The target is a bacterial HicB-like antitoxin domain protein: MKYEMIIYWSEDDQAFIVEVPDLPGCISDGATYEEAVRNAQEAMAAWIEVARELGREIPQPTTRLLSA

The starting binder is an antibody Fv: VH: QVQLVQSGAEVKKPGASVKVSCKASGYTFTDYFMHWVRQAPGQGLEWVGWIDPESGIAFYAQKFRGRVTMTRDTSISTAYMELSRLRSDDTAVYYCARELDRRSYGSLAYWGRGTLVTVSS VL: QAVLTQPPSVSGAPGQRVTISCTGSSSDSGLLRRVHWYQQLPGTAPKLLIYGNSNRPSGVPDRFSGSKSGTSASLAITGLQAEDEADYYCQSSTRFPLLLVFGGGTQLTVL

The target site spans a strand surface (I17, E19, I27, S28, D29), a helix face (E42, A43, A46, W47, V50, L54) and loop residues D13, P24, G25 and R56. Binder residues are marked VH or VL, and numbering is sequential along each chain. Every structure here, and every gain, loss or tie, is computed rather than measured.

## Variant 1

Q: Do VH I57→E and VL R33→K, R95→I and P97→S leave binding unchanged?

A: Yes, predicted binding is about the same. VH E57 trades packing on target W47 for a salt bridge to target R56. VL K33 keeps the bridge to target D29, while VL I95 gives up its own and rests on target A46. VL S97 loses proline's helix contacts. Gains and losses may cancel, and the start remains the running best.

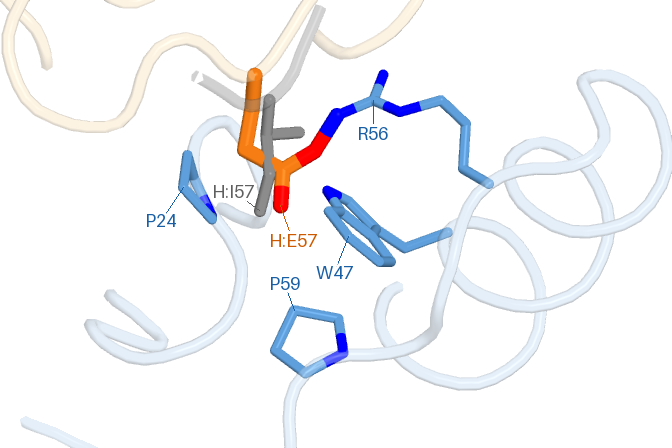
VH I57→E near target P24, W47 and R56, with the old side chain gray, the new one orange and target residues blue. Throughout, dashed lines are the polar contacts of just the one model drawn; the text counts only contacts that most of the models share.

## Variant 2

Q: Could you tell me whether VH I57→D with VL R34→Y improves affinity?

A: No, predicted affinity drops sharply. VH I57 lay against target P24 and W47, and VL R34 paired with target D13. The variant cannot be placed reliably, so blaming the lost packing or charge pair is an inference.

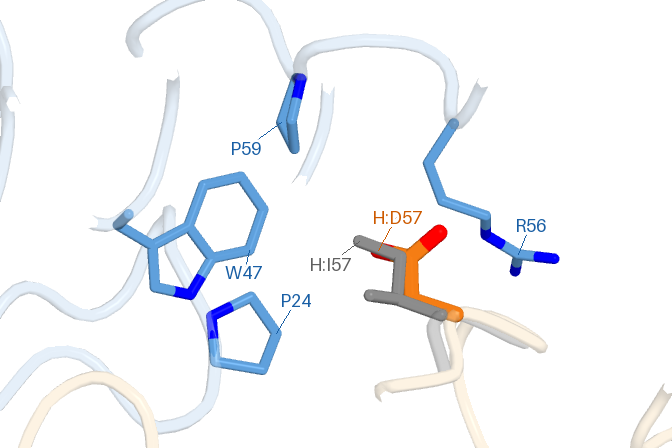
VH I57→D, overlaid on the earlier pose, near target P24, W47 and R56.

## Variant 3

Q: Are VH R103→E and Y105→P with VL R33→S and R34→Q a gain-of-affinity combination?

A: No, they reduce predicted affinity. VH R103 touched target Y8, VH Y105 covered target I17 and I27, and the VL arginines bridged to target D29 and D13. No dependable pose emerges, but removing three positive charges beside an acidic surface plausibly hurts.

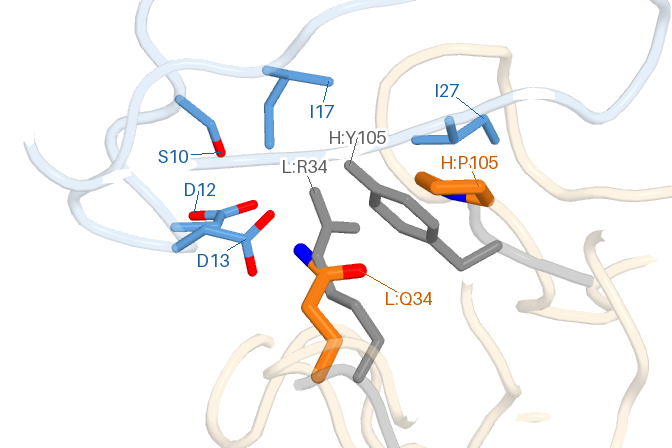
VL R34→Q and VH Y105→P near target D13, I17 and I27.

## Variant 4

Q: Does the binder bind better with VH D52→Y and VL R33→D?

A: No, it is predicted to bind worse. VH D52 sat against target P24, and VL R33 engaged target D13 and D29. The new geometry is uncertain, though an aspartate facing those two acids would probably be repelled.

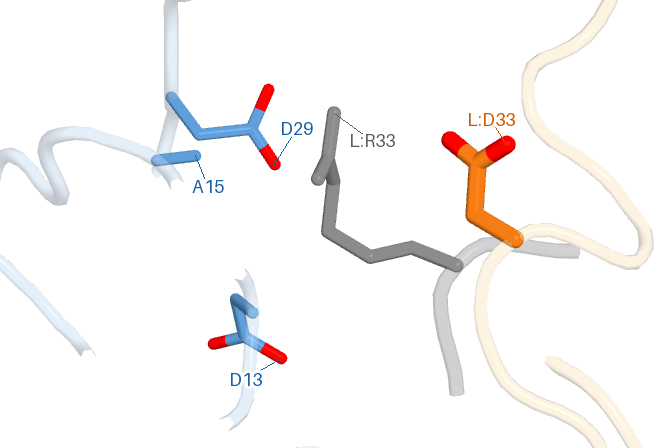
VL R33→D near target D13 and D29.

## Variant 5

Q: What is the impact of VH F33→L and Y105→M with VL R33→E and R95→D?

A: Computed binding strength decreases. Both VL arginines formed salt bridges with target D29, and both become acids. The VH swaps remove rings from target P24, G25, I17 and I27. Without a trustworthy pose, repulsion and poorer packing both remain candidates.

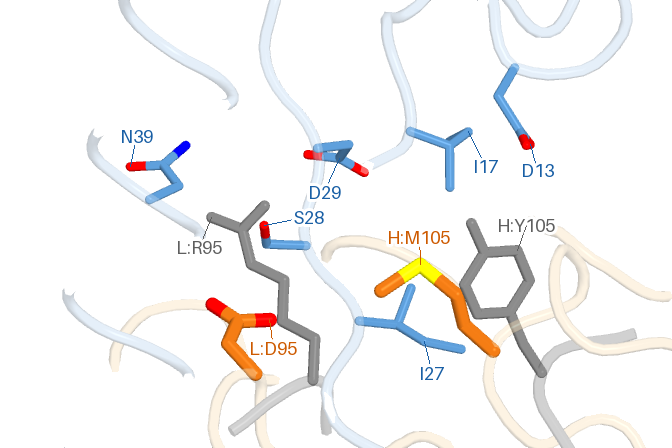
VH Y105→M and VL R95→D near target I17, I27 and D29.

## Variant 6

Q: Do VH G56→Y and Y105→L with VL R33→E and R95→N leave binding unchanged?

A: No, predicted binding goes down. Target D29 again loses both arginine partners, and target I17 and I27 their aromatic cover. VH G56 only grazed target R56. Where the new side chains settle is unclear, but charge mismatch may again contribute.

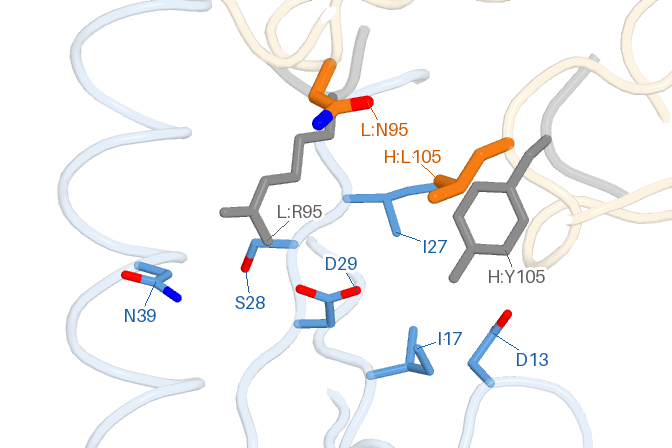
VL R95→N and VH Y105→L near target I17, I27 and D29.

## Variant 7

Q: Can you say whether VH F33→L, D101→E and G106→N with VL L98→P improve affinity?

A: No, modelled affinity drops, and the pose is unresolved. VH D101 and G106 had no stable target contacts, whereas VH F33 lay on target P24 and G25. VL L98 made a backbone hydrogen bond to target G25, which proline, rigid and lacking an amide hydrogen, could disturb.

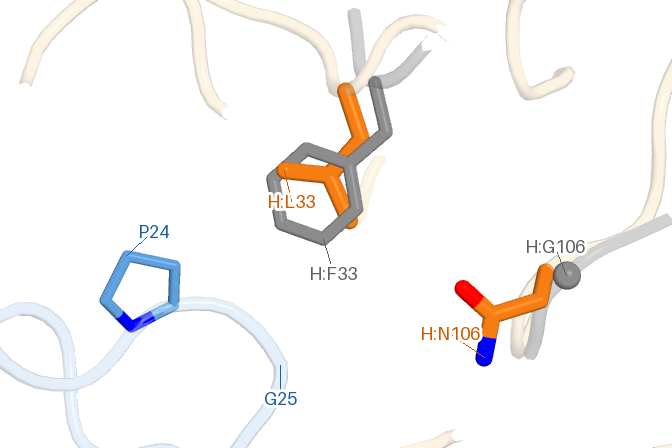
VH F33→L and G106→N near target P24 and G25.

## Variant 8

Q: Is VH D52→L with VL R34→K a gain-of-affinity pair?

A: No, predicted affinity is essentially unchanged. VH L52 still touches target P24, and VL K34 keeps the salt bridge to target D13, suggesting that either positive side chain serves. Neither swap is kept.

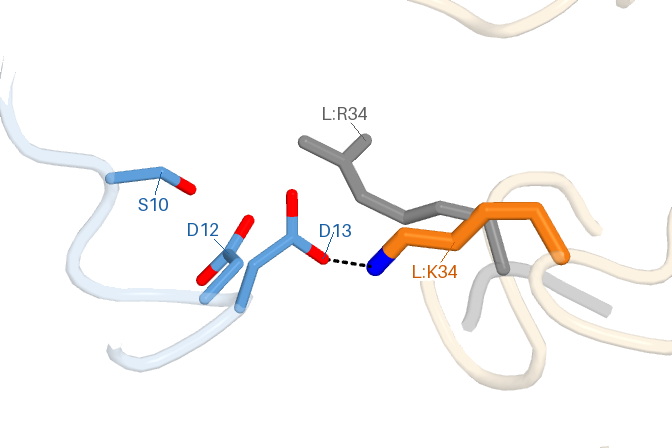
VL R34→K near target D12 and D13.

## Variant 9

Q: Does the binder bind better with VH W50→R and VL R34→Y?

A: No, far worse in the prediction. VH W50 rested on target P24 and G25, and VL R34 bridged to target D13. No reliable pose shows their replacements. Both steep drops so far share VL R34→Y, which implicates it without isolating it.

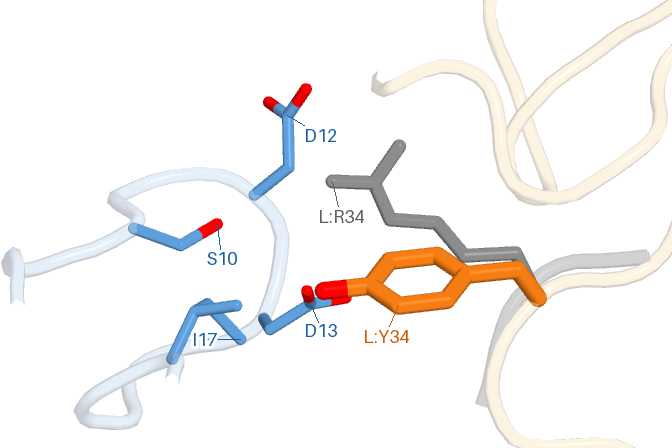
VL R34→Y, overlaid on the earlier pose, near target D12, D13 and I17.

## Variant 10

Q: How do VH W50→Q, R103→F and Y105→A with VL F96→Y affect binding strength?

A: Predicted binding strength decreases. Large VH rings disappear from target P24, G25, I17 and I27, which may be the cost. But the residues meeting target Y8 (VH R103) and the helix (VL F96) also change, and the resulting arrangement is uncertain.

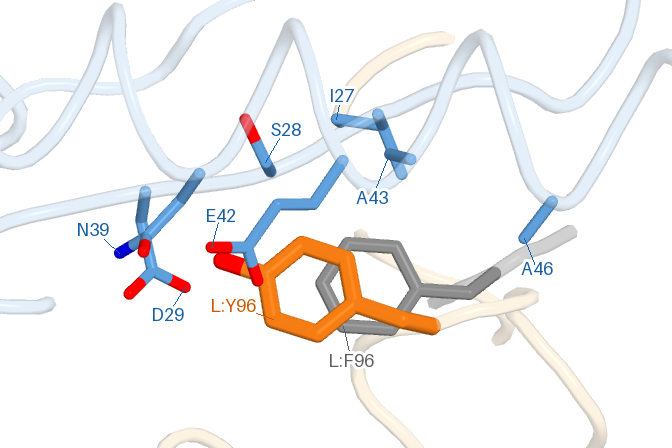
VL F96→Y near target E42, A43 and A46.

## Variant 11

Q: Do VH I57→F, A58→D and F59→W with VL F96→W leave binding unchanged?

A: Yes, modelled binding holds roughly level. VH F57 adds packing on target R56, and VH D58 forms a salt bridge with it. VH W59 keeps target W47 and V50 but loses L54, while VL W96 covers the same helix residues as before. These positions seem to accept bulk without clear benefit, and the swaps are set aside.

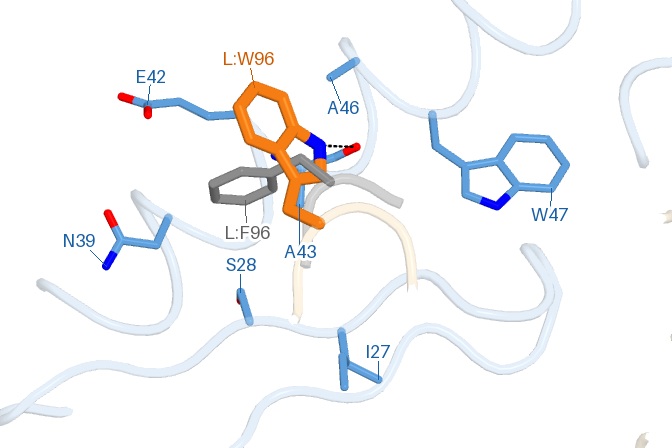
VL F96→W near target E42, A43 and A46.

## Variant 12

Q: Could you tell me whether VH F59→Y and R103→H with VL R33→L and R95→K improve affinity?

A: No, predicted affinity is steady. VH Y59 gains a hydrogen bond to the target W47 backbone, and VH H103 one to target E19. VL L33 still touches target D13 and D29, but VL K95 makes only glancing contact, and both bridges to D29 vanish. The new bonds may compensate. The start is still the running best.

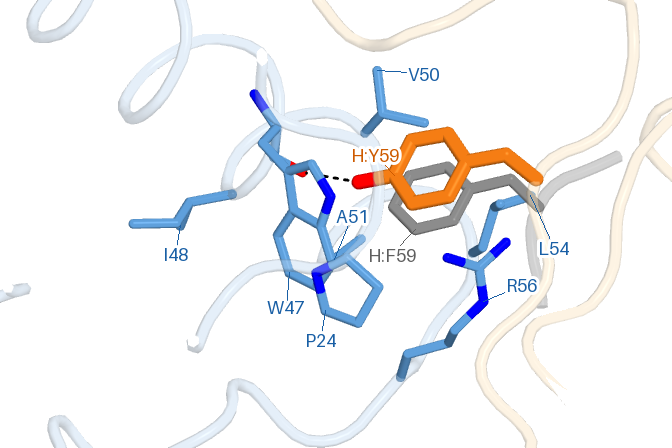
VH F59→Y near target W47, V50 and R56.

## Variant 13

Q: Are VL F96→Y and L98→I gain-of-affinity swaps?

A: Yes, together they improve predicted affinity. VL Y96 keeps target A43 and A46, leaves E42 and reaches I27 and S28. VL I98 preserves the backbone bond to target G25 while shifting its packing to I27. Better burial of that hydrophobic residue may outweigh VH I57 losing target W47. Both swaps enter the running best.

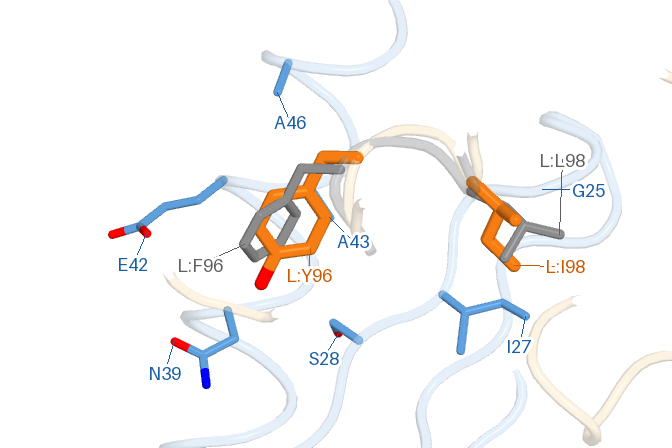
VL F96→Y and L98→I near target G25, I27, S28 and A43.

## Variant 14

Q: Does the running best bind better with VH F33→L and Y105→P?

A: No, it is expected to bind worse. The swaps remove one ring from target P24 and G25 and another from target I27. Proline might also bend the binder's loop, though no firm pose confirms this. Neither is carried forward.

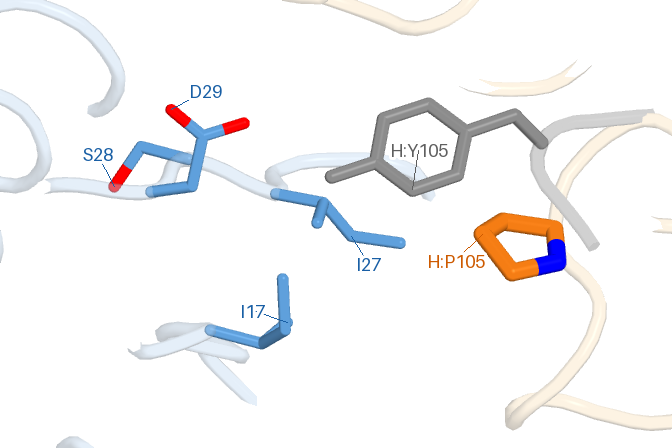
VH Y105→P near target I17 and I27.

## Variant 15

Q: What is the impact of VH Y105→F with VL T94→Y, R95→Y and P97→N?

A: Predicted binding strength increases greatly. VH F105 spreads over target I17, I27 and S28, where tyrosine touched only I27. VL Y95 exchanges the bridge to target D29 for packing on target A46 and V50, and VL R34 picks up that bridge. VL N97 leaves the helix to hydrogen-bond with the target I27 backbone. VL Y94 makes no lasting contact, and VH W50 loses target P24 and G25. Closer matching of nonpolar patches and exposed backbone probably helps, but no single swap can be credited. All four are kept.

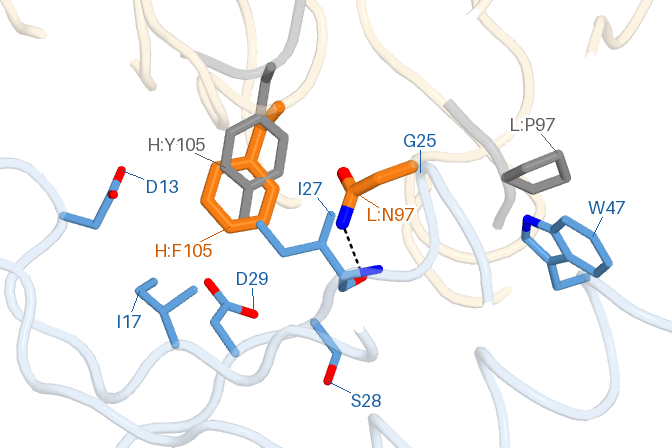
VH Y105→F and VL P97→N near target I17, I27 and S28.

## The resulting design

The best design overall is variant 15: VH: QVQLVQSGAEVKKPGASVKVSCKASGYTFTDYFMHWVRQAPGQGLEWVGWIDPESGIAFYAQKFRGRVTMTRDTSISTAYMELSRLRSDDTAVYYCARELDRRSFGSLAYWGRGTLVTVSS VL: QAVLTQPPSVSGAPGQRVTISCTGSSSDSGLLRRVHWYQQLPGTAPKLLIYGNSNRPSGVPDRFSGSKSGTSASLAITGLQAEDEADYYCQSSYYYNILLVFGGGTQLTVL

It carries VH Y105→F and VL T94→Y, R95→Y, F96→Y, P97→N and L98→I. It is predicted to bind far better than the start, with moderate confidence in the modelled interface.

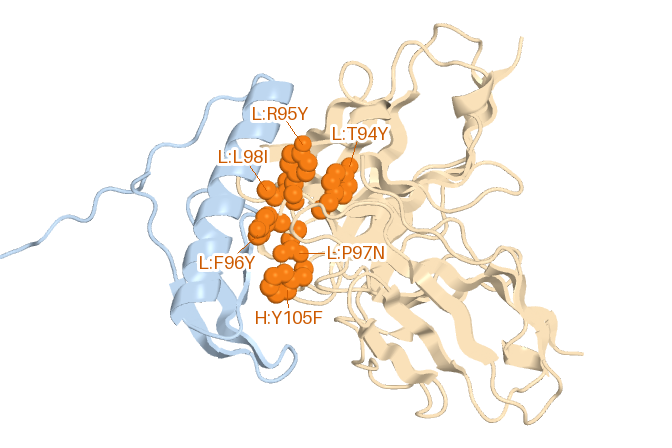
The final complex, with the target pale blue, the binder pale orange and side chains changed from the start as orange spheres.

## What the target wants

The predictions favor an aromatic ring at VH 105 over target I17 and I27, and a positive side chain at VL 34 beside target D13. They also favor VL Y95, Y96, N97 and I98 as a group. In the final model, the asparagine bonds to the target I27 backbone, the other three line the helix, and VL Y96 hydrogen-bonds to target E42. Aromatics at VH 33 and VH 59 cover the target's P24 loop and its W47 and V50 patch.

The predictions disfavor acids at VL 33, tyrosine at VL 34, nonaromatic residues at VH 105 and leucine at VH 33, although each was tested only alongside other swaps.